Reading a nanobody's interface with a cupin protein

The starting design is a nanobody (VHH) set against a Cupin 2 conserved barrel domain-containing protein from Desulfovibrio. All structures here are computed, and the binding verdicts come from assessing those models, not from measurement. Numbering runs sequentially along each chain, without an antibody numbering scheme.

Target: MTQPNHETIINTRNVLVRVMRLGPRESSPQHFHTEITDTMVGLSGPVVVTEHAVAAITSGEQTGTPQPKEKATEVAVSLAPGERHSVPPLTSHSVSNPGDEPVEYLLIQGVGKYDFILTV

Starting design: QVQLQESGGGLVQPGGSLRLSCAASGSISSIDNMGWYRQAPGKQREQVATILSDGRIIYADSVKGRFTISRDNAKNTVYLQMNSLKPEDTAVYYCNAVKYIGREDPQPSWGQGTQVTVSS

Predicted structure:
């Protein structure tokens, strides 16, 4: 193995912090967590966090605010170094590297029981 | 590694029922959730149902009330009871298992799939 896809910095029962690596054009699987929030922070280059038609958007049609008629628009957030985005529980998402160079981002996972539920 | 073997697919008329089974073998002691996914021709694979190790269950809205996921821990087998089947349920159904140690990288494993066809 020439280089790990991640490096764990903090791993406690309450919080996980990892440096994540994505090669050129790579994406993580689409997934969600039932209790924890994923926070991503850009480190070396732009990474894109995409929220896919997630439970909050689809199920949020009951909030009294006008909502998209379709599954709601995908939300894509590009993170330059130092920028951050948090994905709440029950929100299907993936992290991708649209570029031709490897990139790193920081993954911070907070309080709650850890699980990993694939949506694709 | 975890190996998954699906069975129980077939041809059924609208309104009919089928029961899918997925037997897990190999390194199964740390499986954290198992579930069913489906892919219709020309469409993306989608989550159908997931059962977590603590018994929590997640269903896609399109199948809630018609499909029931269950797990026999002694046999390391999950089942999908599919009732009131509709033509739009036609797809290849895939079993999935996810295992992880602590908050390490999730390790999804997929079965080969079993065809379900609902037509007159």
């Amino acid at each position: 193995m020439t280089q790990p896809n991640h490096e764990t910095i903090i791993n406690t029962r309450n919080v996980l912090v990892r440096v994540m690596r994505l090669g050129p054009r790579e994406s993580s699987p689409q997934h969600f967590h039932t209790e924890i929030t994923d926070t991503m922070v850009g480190l070396s280059g732009p990474v894109v966090v995409t929220e896919h038609a997630v439970a909050a958007i689809t199920s949020g049609e009951q909030t009294g605010t006008p909502q998209p008629k379709e599954k709601a628009t995908e939300v894509a957030v590009s993170l330059a170094p130092g920028e951050r985005h948090s994905v709440p529980p029950l929100t299907s998402h993936s992290v991708s590297n649209p570029g031709d160079e490897p990139v790193e981002y920081l993954l911070i996972q907070g309080v709650g029981k850890y699980d990993f539920i694939l949506t694709v | 590694q975890v190996q998954l073997q699906e069975s129980g697919g077939g041809l059924v008329q609208p309104g009919g029922s089928l029961r899918l089974s997925c037997a897990a073998s190999g390194s199964i002691s740390s499986i954290d959730n198992m579930g069913w996914y489906r892919q219709a021709p020309g469409k993306q694979r989608e989550q159908v149902a997931t059962i977590l190790s603590d018994g929590r269950i997640i269903y896609a809205d399109s199948v809630k009330g018609r499909f029931t996921i269950s797990r026999d821990n002694a046999k390391n087998t999950v089942y999908l009871q599919m009732n009131s089947l509709k033509p739009e349920d036609t797809a290849v159904y895939y079993c999935n298992a996810v295992k992880y140690i602590g908050r390490e990288d999730p390790q999804p494993s997929w079965g080969q799939g079993t065809q379900v066809t609902v037509s007159s």

The binder sits mainly against the target's C-terminal stretch. N33 in CDR1 and framework Y37 hydrogen bond to the backbone of target F116 and L118. In CDR2, L52 and I58 rest on target I117, while D54 and R56 form salt bridges with target K113 and D115. CDR3 covers target Y114, F116 and L118 and reaches across to H6, L16 and R18. Each candidate is made from, and compared with, the best design so far, called the reference. All mutations are in the binder.

Problem. Is D105->T, in CDR3, predicted to compromise binding?

Solution. No, predicted binding is intact, and the reference stays. The aspartate lies against target H6, hydrogen bonds to it and forms a salt bridge with target R18. Neutral threonine keeps only the hydrogen bond, which suggests that the salt bridge contributes little.

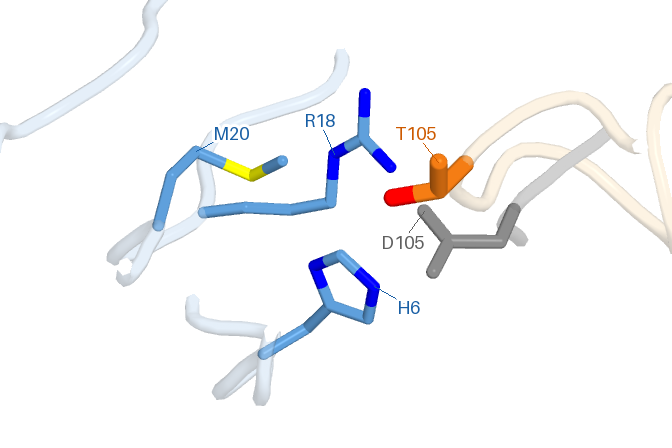
D105->T with target H6, R18 and M20, showing the old side chain in gray, the new one in orange and target residues in blue. Only one of the repeated predictions is pictured each time, with dashes for its possible hydrogen bonds; the text goes by what most predictions agree on, which may be fewer bonds.

Problem. Is the candidate with P108->I, in CDR3, a stronger or weaker binder than the reference?

Solution. Stronger, in the prediction, and it becomes the reference. Proline touches target L118, whereas isoleucine reaches both L118 and P29. Its branched hydrocarbon probably covers this nonpolar patch more fully. Elsewhere, binder R103 gains a hydrogen bond to the backbone of target G110, and binder R56 loses one to target T34.

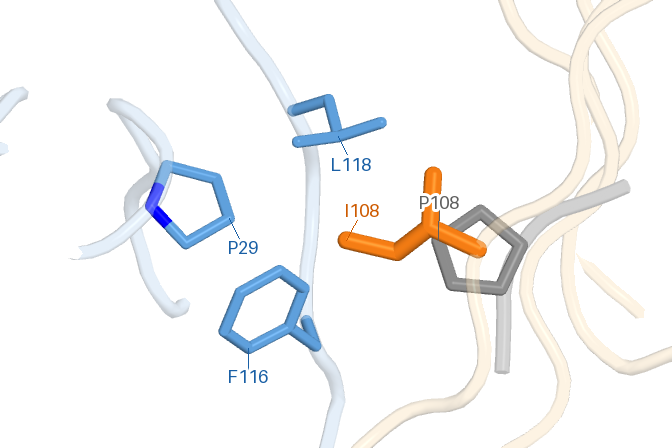
P108->I with target P29, F116 and L118.

Problem. Is complex formation favoured or disfavoured by L52->Y and I57->V in CDR2, with E104->D in CDR3?

Solution. Strongly disfavoured in the model, so none is kept. In the reference, L52 rests on target I117, binder I57 grazes target T65 and P66, and E104 forms a salt bridge with target R18. The candidate has no reliable placement, so its contacts cannot tell us which mutation is responsible.

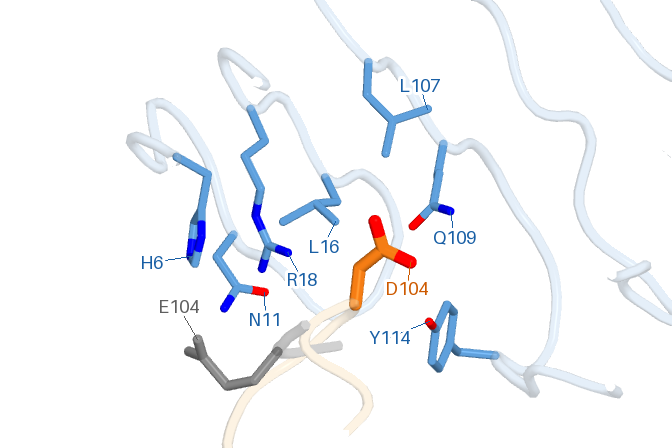
E104->D, laid onto the earlier design's pose, with target residues including H6, N11, L16 and R18.

Problem. Do D54->Y and I58->V, both in CDR2, compromise binding?

Solution. No, binding is expected to be about the same, and the reference stands. Tyrosine gives up the salt bridge with target K113, but leans on that lysine and hydrogen bonds to target D115. The smaller valine trades target P66 and I117 for F32. Gains and losses may roughly cancel.

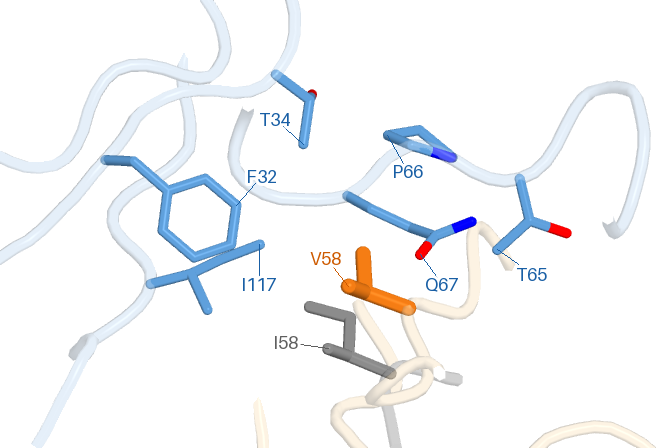
I58->V with target residues including F32, P66 and I117.

Problem. Do I101->P and P106->V, both in CDR3, make a stronger or weaker binder?

Solution. A stronger one by prediction, and both are carried forward. Position 101 has no lasting target contact before or after. Valine at 106 keeps proline's contact with target F116 and adds Q3. Between them, binder R103 exchanges its hydrogen bonds to the backbone of target G110 and G112 for bonds to N11 and the T12 backbone. Moving a proline may reshape the loop helpfully, but neither mutation can be credited alone.

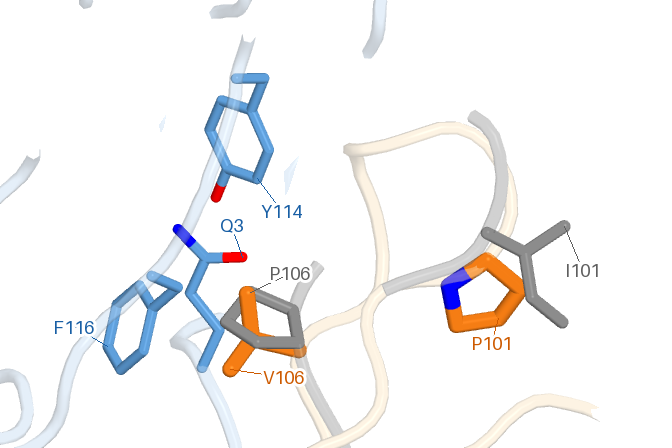
P106->V and I101->P with target Q3, Y114 and F116.

Problem. Does R103->V, in CDR3, favour or disfavour the complex?

Solution. It disfavours the modelled complex and is dropped. Arginine hydrogen bonds to target N11 and the backbone of T12 and R13, and lies along R13 and Y114. Valine only touches N11 and bonds through its backbone to target H6, and the pose shifts. The site seems to need arginine's reach and hydrogen bond donors.

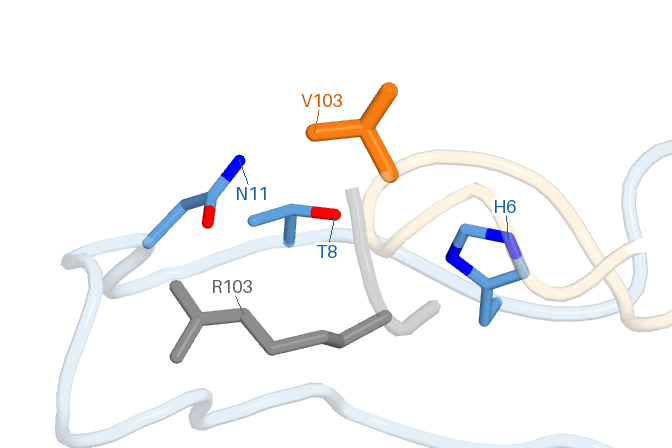
R103->V with target H6, T8 and N11, the old binder laid onto the new pose.

Problem. Is binding compromised by L52->Y and Y59->N in CDR2, with I108->F in CDR3?

Solution. Yes, severely in the prediction, and the reference is unchanged. Tyrosine at 52 still meets target I117 and adds a hydrogen bond to D115. The backbone at 59 switches from target Q67 to T58, and phenylalanine at 108 adds target F116 to P29 and L118. However, framework Y37 and R45 lose their contacts with target T119 and V120. The bulkier rings may displace the framework, though no one mutation is isolated.

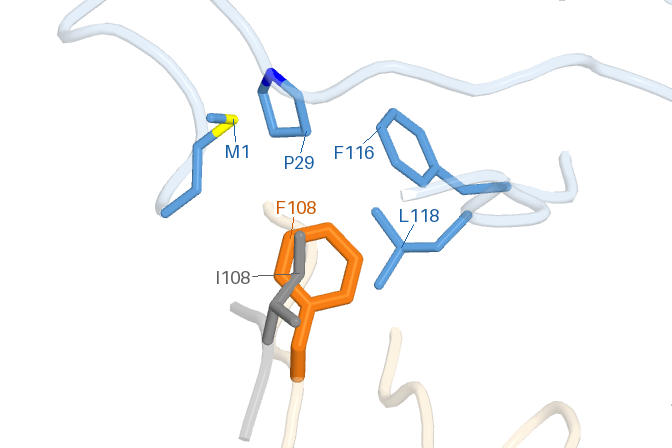
I108->F with target M1, P29, F116 and L118.

Problem. Is the candidate with L52->F in CDR2 and N96->E in CDR3 stronger or weaker than the reference?

Solution. It is predicted to be much weaker and is set aside. Phenylalanine meets target I117 as leucine does, and position 96 only brushes target L118 either way, so the local contacts explain little. The same framework contacts with target T119 and V120 disappear again. A ring at 52 is a recurring suspect, but a new charge near the nonpolar L118 could also be costly.

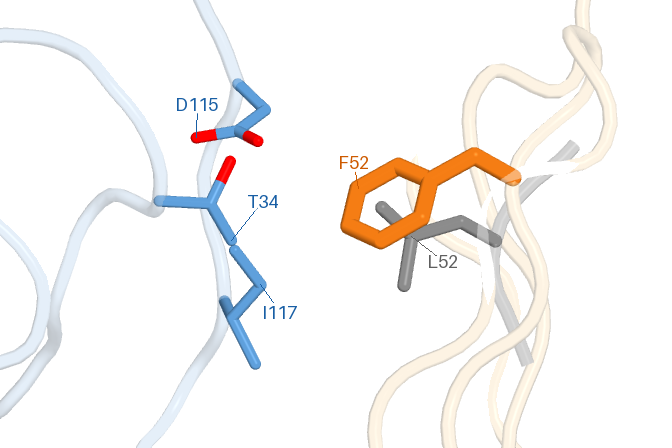
L52->F with target T34, D115 and I117.

Problem. Is complex formation favoured or disfavoured by R56->Y in CDR2 and G102->P in CDR3?

Solution. Heavily disfavoured in the model, and neither is kept. In the reference, R56 forms a salt bridge with target D115 and hydrogen bonds to T34, while the G102 backbone bonds to target N11. Tyrosine removes the charge, and proline restricts the backbone and removes its amide hydrogen. Either could matter, but the candidate's position is too uncertain to say.

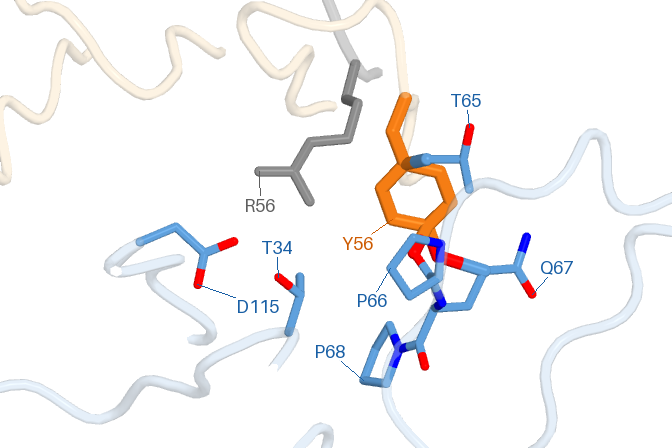
R56->Y with target residues including T34, P66 and D115.

Problem. Does I57->V alone, in CDR2, compromise binding?

Solution. No, predicted binding holds about level, and the reference stays. Isoleucine bonds to target T65 through its backbone, while valine only skims target Q62 and T65. That bond appears dispensable, and this mutation looks an unlikely cause of the earlier setback in which it took part.

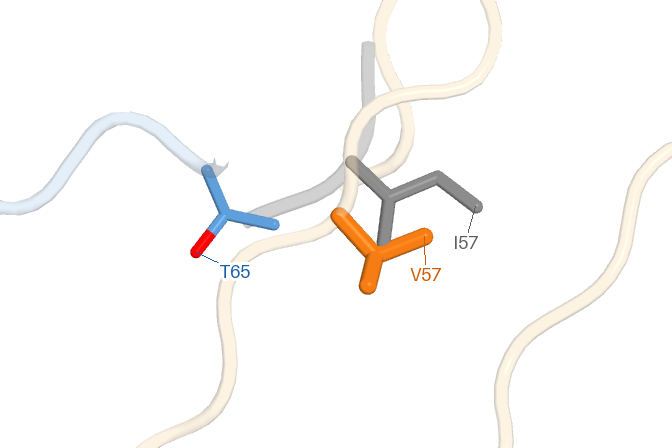
I57->V with target T65.

Problem. Do L52->I and I58->L in CDR2, with Y100->L in CDR3, give a stronger or weaker binder?

Solution. Weaker, as computed, so they are dropped. Position 52 keeps target I117. Position 58 keeps target F32 but trades T65 and I117 for P66. Leucine at 100 retains target Y114 and D115 but no longer reaches F116. A broad aromatic ring may suit that stretch better, although the mutations cannot be separated.

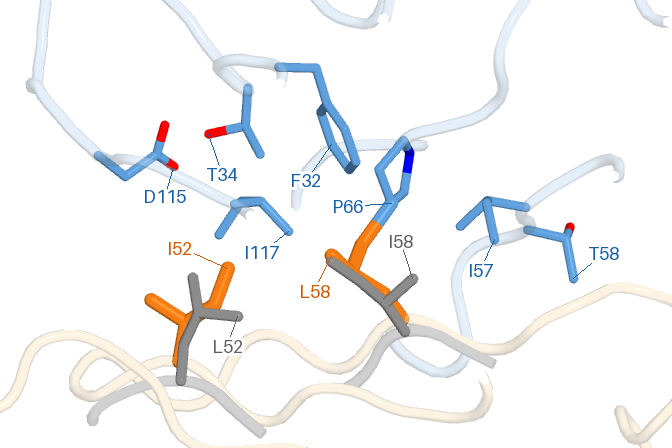
I58->L and L52->I with target residues including F32, P66 and I117.

Problem. Is the complex favoured or disfavoured by S30->G in CDR1, I58->A in CDR2 and E104->D in CDR3?

Solution. Favoured in the prediction, and this candidate becomes the reference. Position 30 has no persistent target contact in either form. Alanine at 58 largely withdraws from target F32, T65 and I117. The pose shifts, bringing binder T50 onto target I117 and binder L52 onto target I57. The shorter acid at 104 keeps target T8 and L16, gives up N11 and R18, and bonds through its backbone to target Q3 and H6. Smaller side chains may let the binder settle more snugly, but the credit belongs to the set.

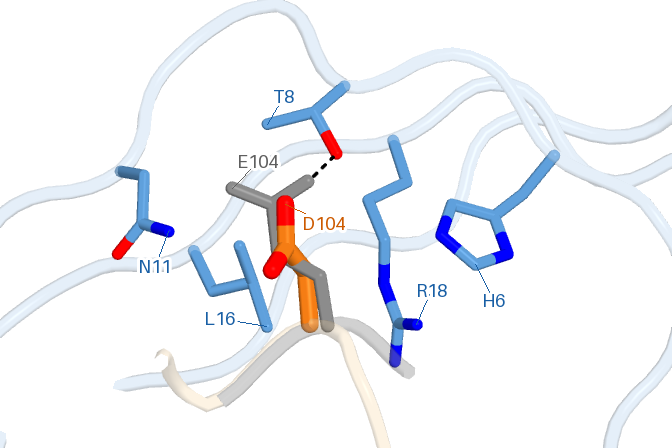
E104->D with target H6, T8, N11, L16 and R18.

Problem. Does I57->N, in CDR2, compromise binding?

Solution. Yes, predicted binding falls sharply, and the mutation is discarded. In the current pose, binder I57 pairs backbone to backbone with target T58. Asparagine's backbone bonds to target T65 instead, the pose shifts, and framework Q47 loses its hydrogen bonds to target L118 and T119. Since valine is tolerated in the earlier pose, a branched nonpolar side chain here may help hold CDR2 in shape.

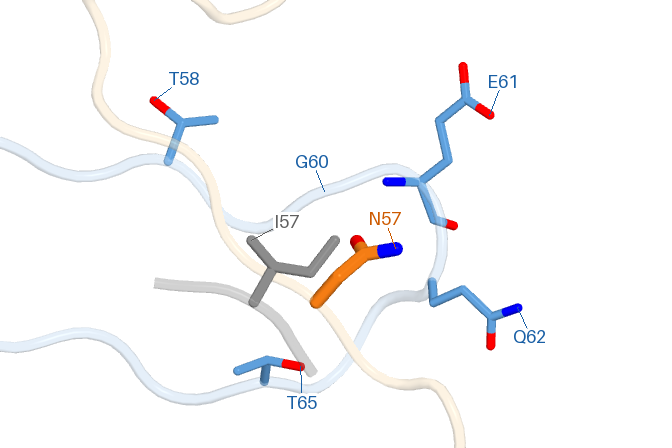
I57->N with target residues including T58, Q62 and T65.

Problem. Is the candidate with Y59->R in CDR2 and Y100->E in CDR3 a stronger or weaker binder?

Solution. Weaker in the model, and the reference stands. Position 59 stays at the fringe, near target A56. Glutamate at 100 keeps tyrosine's contacts with target Y114, D115 and F116 and even adds a hydrogen bond to the F116 backbone. Yet it puts a negative charge beside D115, which binder D32 now also approaches. Repulsion is plausible, though unproven with both mutations present.

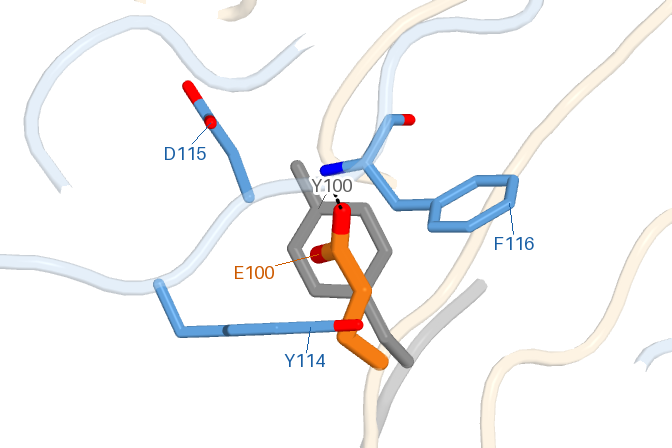
Y100->E with target Y114, D115 and F116.

Problem. Do D104->Y and I108->Y, both in CDR3, favour or disfavour complex formation?

Solution. They are predicted to disfavour it greatly, and neither is kept. Tyrosine at 104 retains target L16 but replaces the hydrogen bonds to Q3, H6 and T8 with a backbone bond to R18. Tyrosine at 108 spreads from target L118 to M1 and P29. The pose shifts, and binder T50 and L52 lose target I117 and I57, respectively. The added bulk probably unseats the binder.

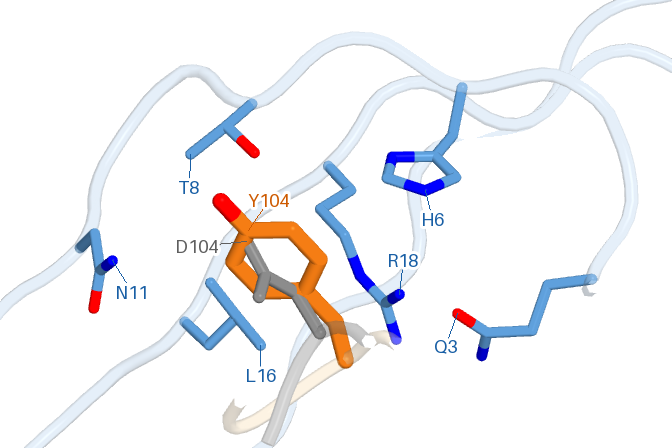
D104->Y with target Q3, H6, T8, N11, L16 and R18.

Problem. Is binding compromised by G102->H and R103->L, both in CDR3?

Solution. Yes, the expected loss is large, and the reference remains. Histidine loses glycine's backbone bond to target N11. Leucine still touches target Y114 but makes none of arginine's hydrogen bonds to N11, T12 or Y114. This fits the earlier valine result at 103, though position 102 may contribute too.

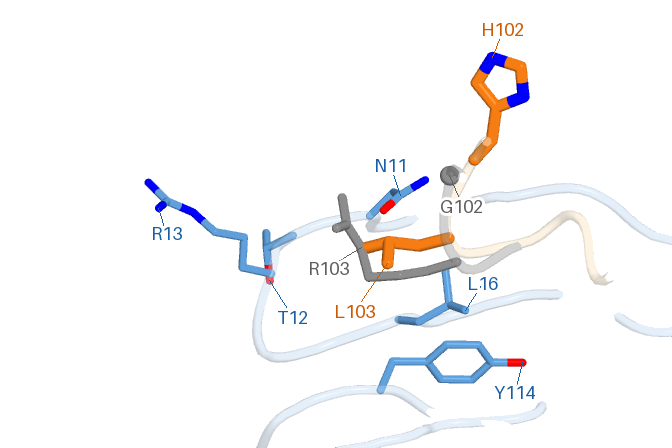
R103->L and G102->H with target N11, T12, R13, L16 and Y114.

Problem. Does G102->L alone, in CDR3, make a stronger or weaker binder?

Solution. A much weaker one by prediction, so glycine stays. Leucine loses the bond to target N11 and finds no stable contact of its own. Its neighbours R103 and D104 lose backbone bonds to target Y114 and Q3. Glycine probably permits a turn that other residues resist, consistent with the proline and histidine candidates.

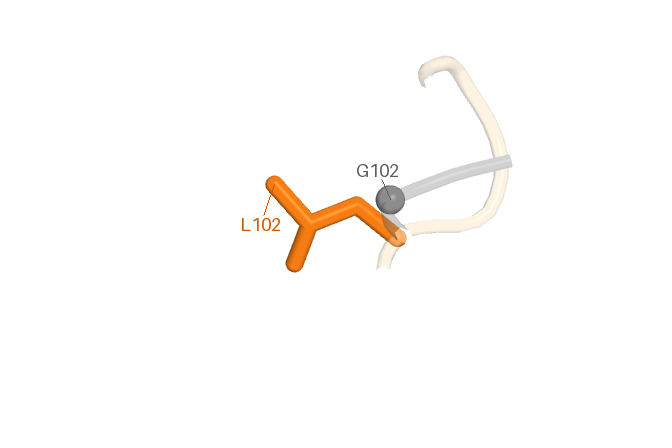
G102->L, with no target residue close enough to be drawn.

The best design overall carries S30->G, I58->A, I101->P, E104->D, P106->V and P108->I. It is predicted to bind far better than the start, and its interface is modelled with confidence.

Final design: QVQLQESGGGLVQPGGSLRLSCAASGSISGIDNMGWYRQAPGKQREQVATILSDGRIAYADSVKGRFTISRDNAKNTVYLQMNSLKPEDTAVYYCNAVKYPGRDDVQISWGQGTQVTVSS

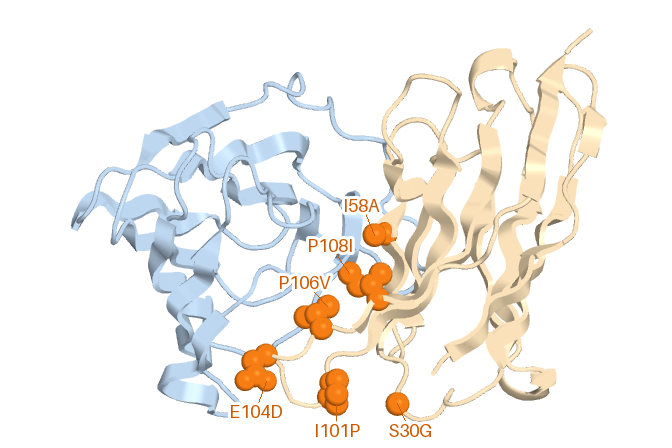
The final complex, with the target in pale blue, the binder in pale orange and the side chains that differ from the start as orange spheres.

The predictions favour a binder that follows the target from Y114 to V120. Binder N33, Y37 and Q47 hydrogen bond to that backbone, R45 meets target V120, and R56 supplies a positive partner for target D115. Target F116, I117 and L118 suit nonpolar cover from binder L52, V106, I108 and W110, together with the ring of Y100. Near the target's N-terminus, the models favour glycine at binder 102, a long hydrogen bond donor such as arginine at 103 and a compact acid at 104. In CDR2, they favour a branched nonpolar residue at 57 and accommodate a small one at 58.

The clearest things to avoid are replacing G102, putting a short nonpolar residue at 103 and placing asparagine at 57. Rings at 52, 104 or 108 and replacements for Y100 also fare poorly, though only ever alongside other mutations. Extra local contacts do not appear to compensate for loosening the hold on the target's C-terminal strand.